# Mutations in a minibinder against an XRE family regulator

The target is an Actinomycetes transcriptional regulator of the XRE family with a cupin sensor, or possibly one domain of it.

Target sequence: MQINEQVGRRLRRLREERQLSLSELARRSGIGKATISELEAGQRNPTLETLYALTTALGVPLSTVLADPPADPHGLSHGTPADPLGAASASGEAVTAVLTERHEDAEAVTEVFRIRITAGAVQHSGPHLPGTEEHLYVLRGTARVGDPDAPATAGPGEYAHWSSQGPHLYAAPQGDVEGVLFVRYPVADAPPG

Starting binder: MSKKKKKALKLFLIMIILALFEIIKVEGDKEEAEKIAKKLIVSAAKHHGLEEYFKSEESLDEFFELIYEKYKKKNGKDFKIFKIFLKRR

Predicted structure:
């Protein structure tokens, strides 16, 4: 089964579970009704930007549409090399992201992506779910990321952190960037630690 | 240690452990993986206000040993690859 068909089925399931029409999801996400219909049918490759708009409107982390729920909800052992989650990917204007692991505890859902930022391209992202933070560990290249008004620069072996509750960007001004991106969603109903 | 520092340390540990797994998967050269891992630990620790714990090669080696000992029992098979960061005593 192609990844687009799996993503489409998950989007439709999530929408129907919330008793939302295509028109209502379109209104909430800003994504055209026809586009959502084509995505649900597996007839269109979704961009990262579109997936985030839809998952934010549905109130779920991006990984919810990129992968099935883990069979074992426990521990770090699910994040080992050759994990089937590594086949779940999406691309935007500048970023290709491959989901490699999902970790969940009482405080947050943490998604781990291997990312590539294409040299010379800039990806502007809108807000994710409230309280969402992103952490980038750069392996190769020099990234320019985060708050558009005060972006951070991170080269190989360096770390950057920003709120993705608001607008944020990803750029690779000096050549392709390879990195590990963490997207961390706080669990709103979890008791304080 | 303050409540704020304990929370920062917990977050730092979760993310560093997951990042180290990704470094190992990507880097075929063990020396390069170690070099990148140590640089990332120092950079991330500075961001979290934990830099005082990672001032030297000795403190980084102790950190790798601590992580390995703390987590090997819970995730045994997966944590064996962390041995590449350990030094003999």
């Amino acid at each position: 089964m192609q990844i687009n068909e799996q993503v489409g089925r998950r989007l439709r399931r999530l929408r129907e579970e919330r008793q939302l029409s295509l028109s209502e999801l379109a209104r909430r996400s800003g994504i055209g009704k026809a586009t959502i219909s084509e995505l649900e049918a597996g007839q269109r490759n979704p961009t990262l930007e579109t997936l985030y708009a839809l998952t934010t409107a549905l109130g779920v982390p991006l990984s919810t549409v990129l992968a099935d729920p883990p069979a074992d909800p426990h521990g770090l052992s699910h994040g080992t090399p050759a994990d089937p989650l590594g086949a779940a990917s999406a691309s935007g204007e500048a970023v290709t992201a491959v989901l490699t692991e999902r970790h969940e505890d009482a405080e947050a859902v943490t998604e781990v992506f291997r990312i590539r930022i294409t040299a010379g391209a800039v990806q502007h992202s809108g807000p994710h779910l409230p309280g969402t933070e992103e952490h980038l560990y750069v392996l190769r290249g020099t990234a320019r990321v985060g708050d558009p008004d005060a972006p951070a620069t991170a080269g190989p072996g360096e770390y950057a952190h920003w709120s993705s509750q608001g607008p944020h960007l990803y750029a690779a001004p000096q050549g392709d960037v390879e990195g590990v991106l963490f997207v961390r969603y706080p669990v709103a109903d979890a008791p304080p630690g | 240690m303050s409540k704020k520092k304990k929370k920062a340390l917990k977050l730092f540990l979760i993310m560093i452990i997951l990042a180290l797994f990704e470094i190992i998967k990507v880097e075929g050269d063990k020396e390069e993986a170690e070099k990148i891992a140590k640089k990332l630990i120092v950079s991330a620790a500075k961001h979290h206000g934990l830099e005082e714990y990672f001032k030297s090669e000795e403190s980084l080696d102790e950190f790798f040993e601590l992580i390995y000992e703390k987590y090997k029992k819970k995730n045994g098979k997966d944590f064996k690859i962390f041995k590449i960061f350990l030094k003999r005593r």

All structures and binding effects described here were predicted by computer, and none was measured in a laboratory.

## L40Y

Modeling suggested that, upon L40Y, the binder lost affinity for the target. L40, in the binder's second helix, had rested against target Y137, G157 and E158, with a backbone hydrogen bond to G157. Tyrosine kept these contacts and added hydrogen bonds to the backbone of Y137, V138 and L139. However, binder K39 and S43 lost their hydrogen bonds to the backbone of target P156 and Y159. The larger ring may have gained its contacts at the cost of unseating the helix.

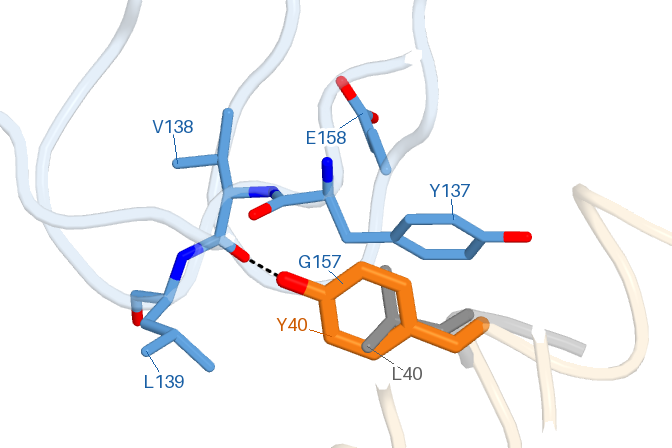
L40Y beside target Y137, V138, L139, G157 and E158, with the old side chain gray, the new one orange and target residues blue. The close-ups each come from a single predicted structure, whose polar contacts are dashed; a bond that most other predictions lack is treated as absent in the text.

## E22H

E22H left the design a weaker predicted binder. E22, in the binder's first helix, had lain against target V180. The histidine mutant could not be placed reliably on the target, so its contacts were unknown. One possibility is that losing the negative charge mattered, since target R114 was nearby.

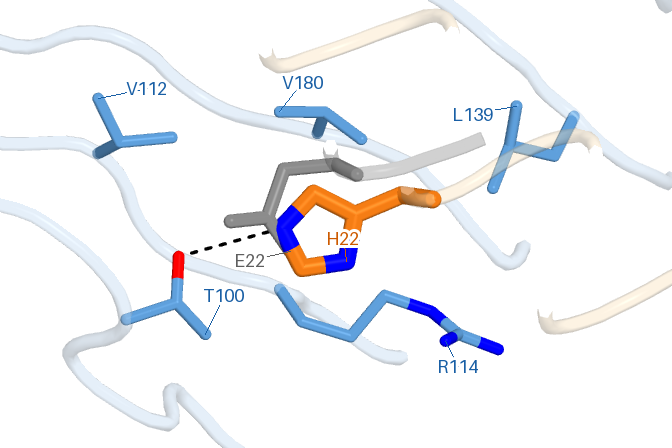
E22H with target T100, V112, R114, L139 and V180.

## E22Y

E22Y was evaluated for its effect on binding, and the computed call was strongly unfavorable. Glutamate's contact with target V180 gave way to an uncertain binding position. Tyrosine, like histidine, removed the charge, and its larger ring may have been harder still to accommodate.

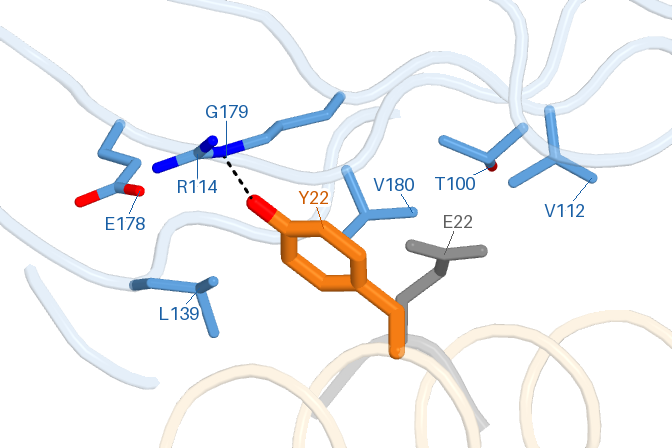
E22Y with target T100, V112, R114, L139, E178, G179 and V180.

## A19K

Against the target, the A19K form was predicted to perform far worse than the running best, still the starting design. A19, in the first helix, had sat against the rings of target Y137 and F182. With lysine, the model found no dependable arrangement for the complex. A spot filled by a methyl group probably had neither room for a long side chain nor a partner for its charge.

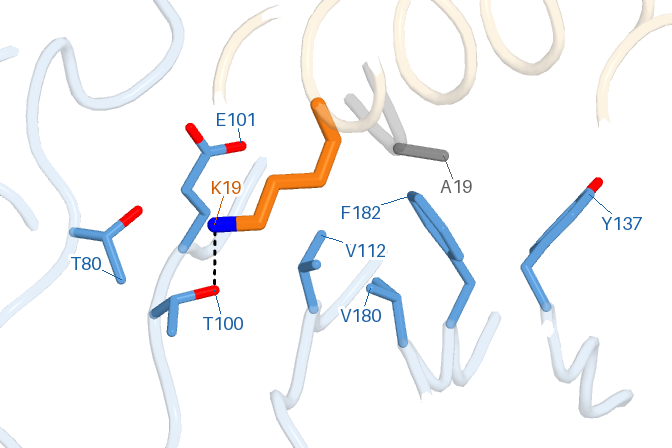
A19K with target T80, T100, E101, V112, Y137, V180 and F182.

## E22K

Modeling suggested that, upon E22K, the binder lost much of its affinity. The glutamate had touched target V180, whereas the lysine mutant had no trustworthy placement. Reversing the charge near target R114 could have introduced repulsion. The histidine, tyrosine and lysine results together pointed to a preference for glutamate here.

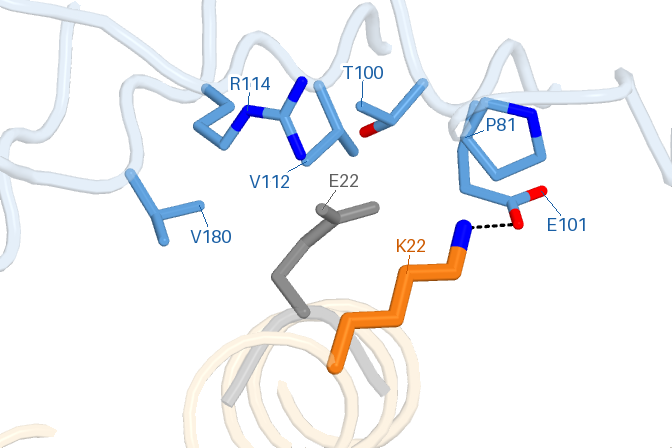
E22K with target P81, T100, E101, V112, R114 and V180.

## V26R

V26R made the design a stronger predicted binder, and this mutant became the running best. V26, at the end of the first helix, had touched target R114. Arginine kept that contact, reached L139 and R140, and formed a salt bridge with target E178. Binder F79 also picked up target H103.

The added reach and salt bridge apparently outweighed the costs: the new positive charge lay close to target R114 and R140, and binder E27 lost its salt bridge with R140.

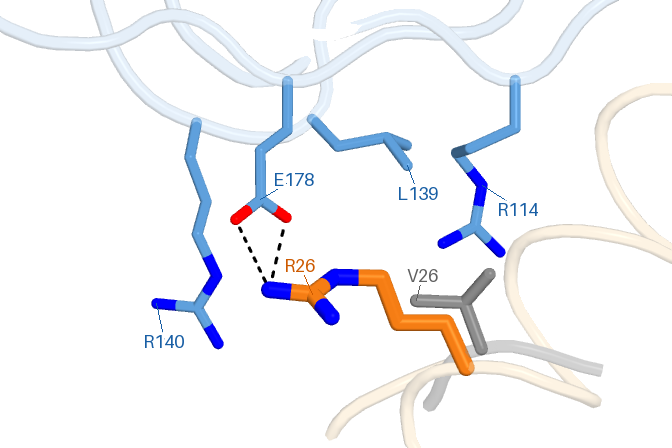
V26R with target R114, L139, R140 and E178.

## H48Y

H48Y was assessed on the V26R background, and the predicted effect on binding was unfavorable. H48, in the second helix, had only grazed target Y159. Tyrosine formed a hydrogen bond with target H135, and binder S43 gained contact with target E158. These contacts did not explain the decline. As with L40Y, additional hydrogen bonding did not guarantee a better prediction.

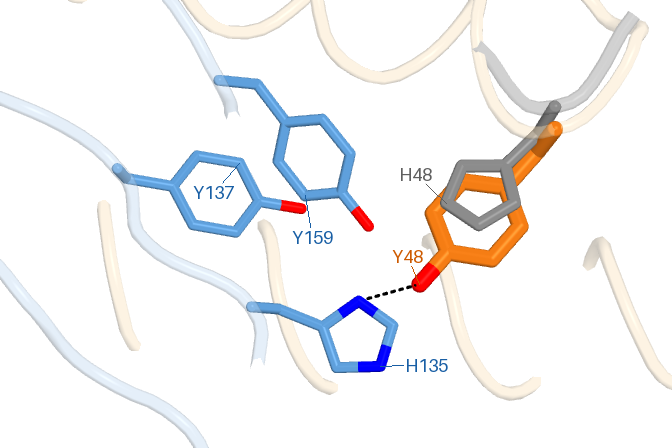
H48Y with target H135, Y137 and Y159.

## M15Q and R26L

Against the target, the form carrying M15Q and R26L was predicted to outperform the running best, and both mutations were carried forward. M15, in the first helix, had leaned on target H135 and F182. Glutamine packed against both and Y137, and hydrogen bonded to H135 and Y137. Its amide offered polar partners to those rings in a side chain about as long as methionine.

Leucine at binder position 26 gave up the salt bridge with target E178 but kept contact with L139 and R140, and it removed the positive charge beside R114 and R140. Binder E27 regained its salt bridge with R140, while binder F79 left target H103. Either mutation could have helped, and their contributions were not separated.

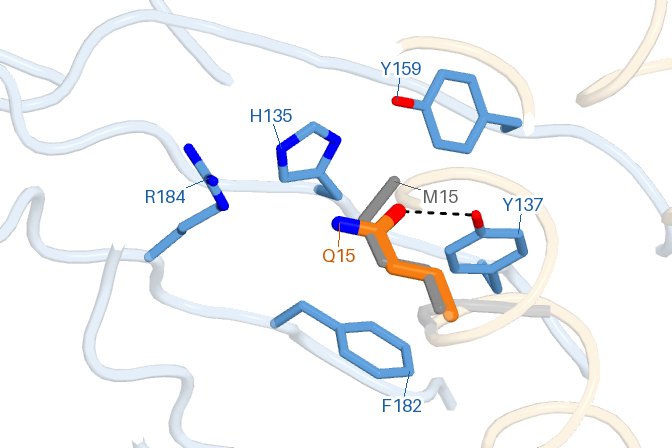
M15Q with target H135, Y137, Y159, F182 and R184.

## E22K and K77S

Modeling suggested that, upon E22K and K77S together, the binder's affinity fell sharply. In the running best, E22 formed a salt bridge with target R114 besides touching V180, while the binder's loop residue K77 merely brushed target H78. The double mutant's position on the target was uncertain. E22K had caused a large drop alone, so it was the likely cause, and the salt bridge supported the case for an acid there.

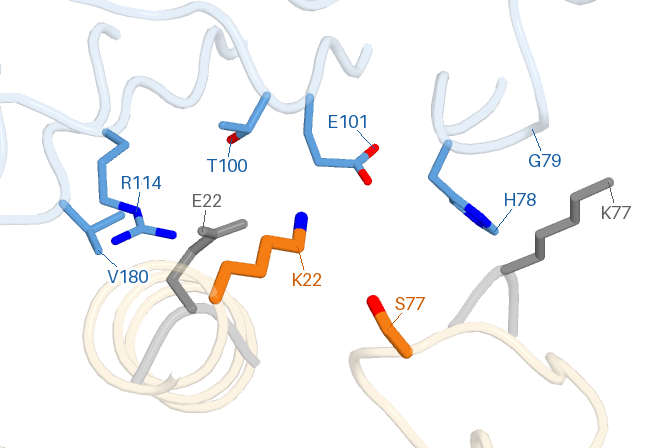
E22K and K77S, laid onto the earlier design's pose, with target H78, G79, T100, E101, R114 and V180.

## Q15T

Q15T left the design a far weaker predicted binder. Threonine retained contact with target F182 but lost glutamine's packing and hydrogen bonds with H135 and Y137. Elsewhere, binder K10 lost a salt bridge with target D105, and binder L26 and F79 came away from target R140 and L76. Polarity alone seemed insufficient at position 15: the short, branched threonine probably could not reach glutamine's partners.

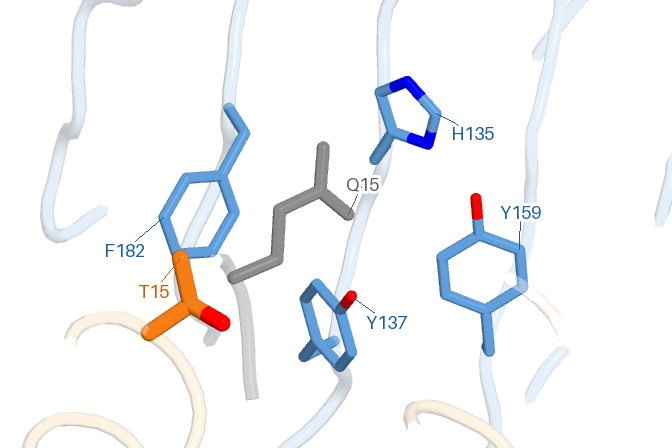
Q15T with target H135, Y137, Y159 and F182.

## K39E and K77S

K39E and K77S were evaluated together, and the computed call was unfavorable. Binder position 39, in the second helix, touched target G157 as either lysine or glutamate. Serine at binder position 77 lost the faint contact with target H78, and binder F79 lost target L76. Placing an acid near target E158 may have hurt, but the pairing prevented assigning the loss to either mutation.

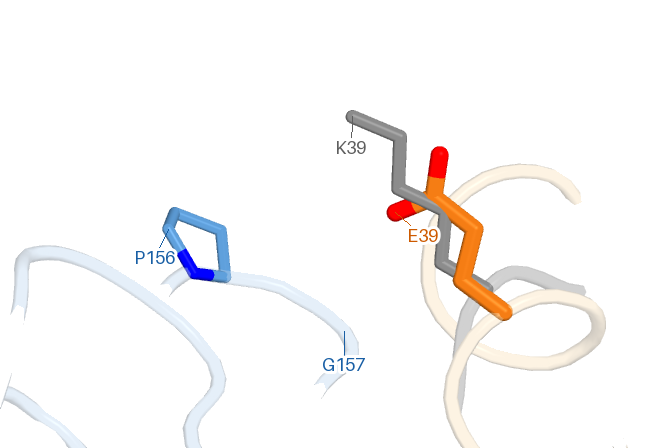
K39E with target P156 and G157.

## K77N

Against the target, the K77N form was predicted to perform on a par with the running best, and it was not kept. Lysine's marginal contact with target H78 disappeared, and asparagine found no lasting partner. Binder K7 gained a salt bridge with target E107, and K39 a hydrogen bond to the backbone of target P156, while binder L11 and F79 lost target R184 and L76. The loop lysine seemed dispensable, which made K39E the likelier, though unproven, cause of the preceding decline.

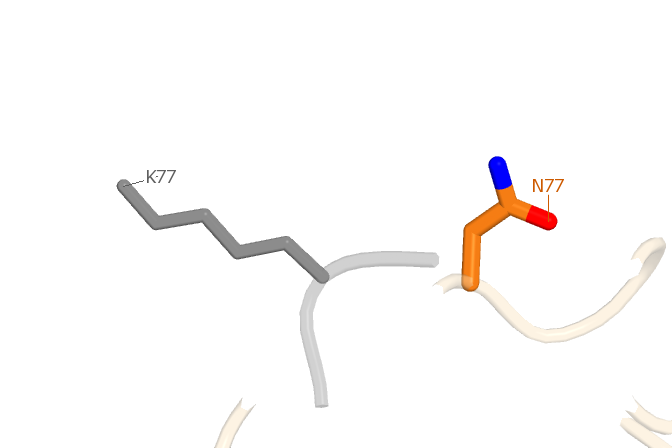
K77N, with the old binder laid onto the new pose and no target residue close enough to draw.

## G28P

Modeling suggested that, upon G28P, the binder gained affinity, and this mutant became the running best. Neither glycine nor proline at this position, in the loop after the first helix, made sustained contact with the target. Binder K39 gained a hydrogen bond to the backbone of target P156, while binder L26 and F79 lost target R140 and L76. Proline restricts backbone motion, so it may have steadied the turn between the two contacting helices.

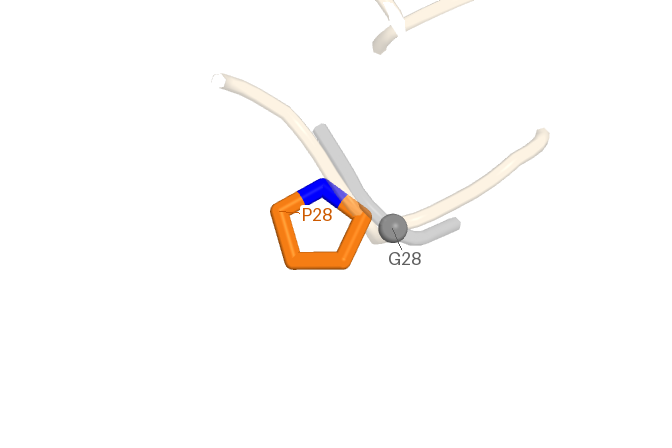
G28P, with no target residue close enough to draw.

## K39R

K39R left the design a weaker predicted binder. Like lysine, arginine touched target G157 and hydrogen bonded to the backbone of P156. The differences lay in the first helix, where binder E22 lost its salt bridge with target R114 and binder K25 moved away from that same arginine. The bulkier side chain may have shifted the binder slightly. Keeping the positive charge was evidently not enough.

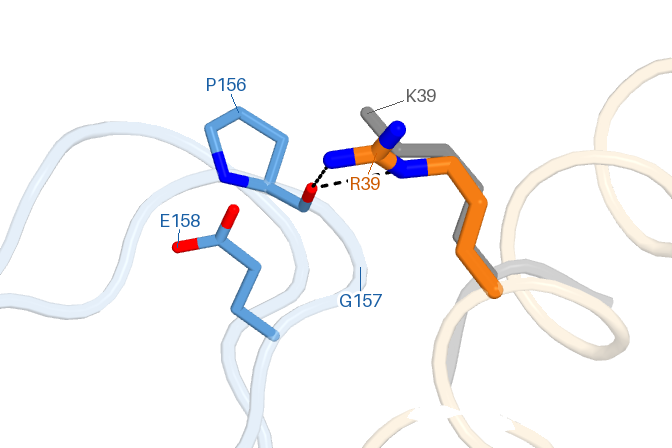
K39R with target P156, G157 and E158.

## F21W

F21W was evaluated for its effect on binding, and the predicted call was strongly unfavorable. Although position 21 lay in the binder's first helix, neither ring touched the target consistently, so interface contacts did not account for the drop. Tryptophan may have disturbed the binder's own packing.

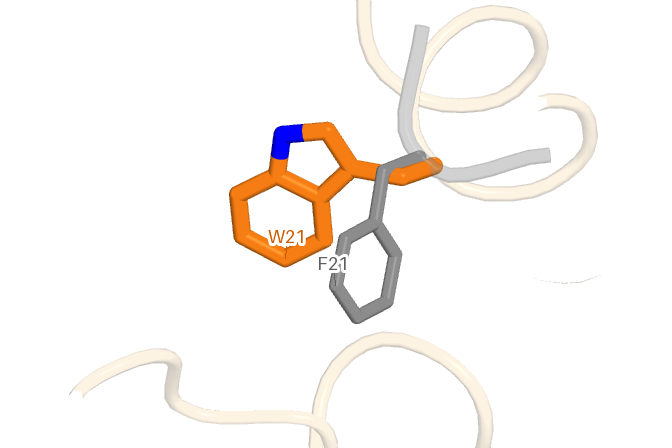
F21W, with no target residue close enough to draw.

## The resulting design

The best design carried M15Q, V26L (by way of arginine) and G28P. It was predicted to bind far better than the starting design, with a confidently modeled interface.

Final binder: MSKKKKKALKLFLIQIILALFEIIKLEPDKEEAEKIAKKLIVSAAKHHGLEEYFKSEESLDEFFELIYEKYKKKNGKDFKIFKIFLKRR

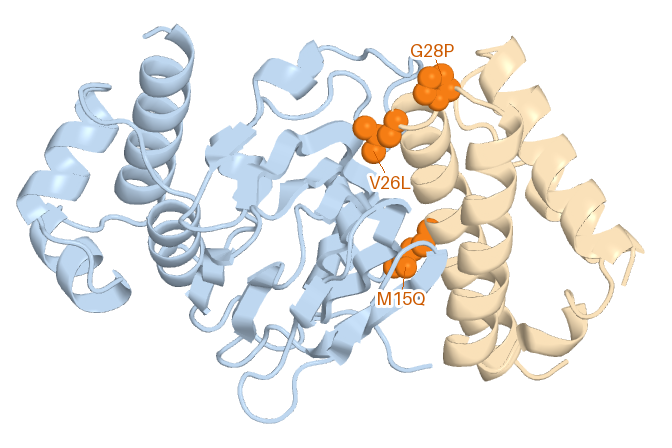
The whole final complex, with the target pale blue, the binder pale orange and side chains that differ from the start as orange spheres.

## What the predictions favor

The predictions favor two helices lying across the target's strands. In the first, binder Q15 supplies a long, neutral polar side chain for target H135 and Y137, and A19 a small one against Y137, V180 and F182. Binder I16, L18 and I23 add hydrophobic contact with target Y137, F182 and L139, respectively, though they were never varied.

Target R114 and R140 are matched by binder acids E22 and E27. Between those acids, position 26 appears to suit a side chain that reaches target L139, as both arginine and leucine did. Proline is favored at loop position 28.

In the second helix, binder K39, L40 and S43 hydrogen bond to the backbone of target P156, G157 and Y159, and binder H47 engages target Y159 and H161. Lysine at 39 and leucine at 40 remain the preferred choices.

The predictions argue most strongly against lysine at binder position 19, lysine or tyrosine at 22, threonine at 15 and tryptophan at 21. They also disfavor histidine at 22, arginine at 39, and tyrosine at 40 or 48, even where it adds hydrogen bonds.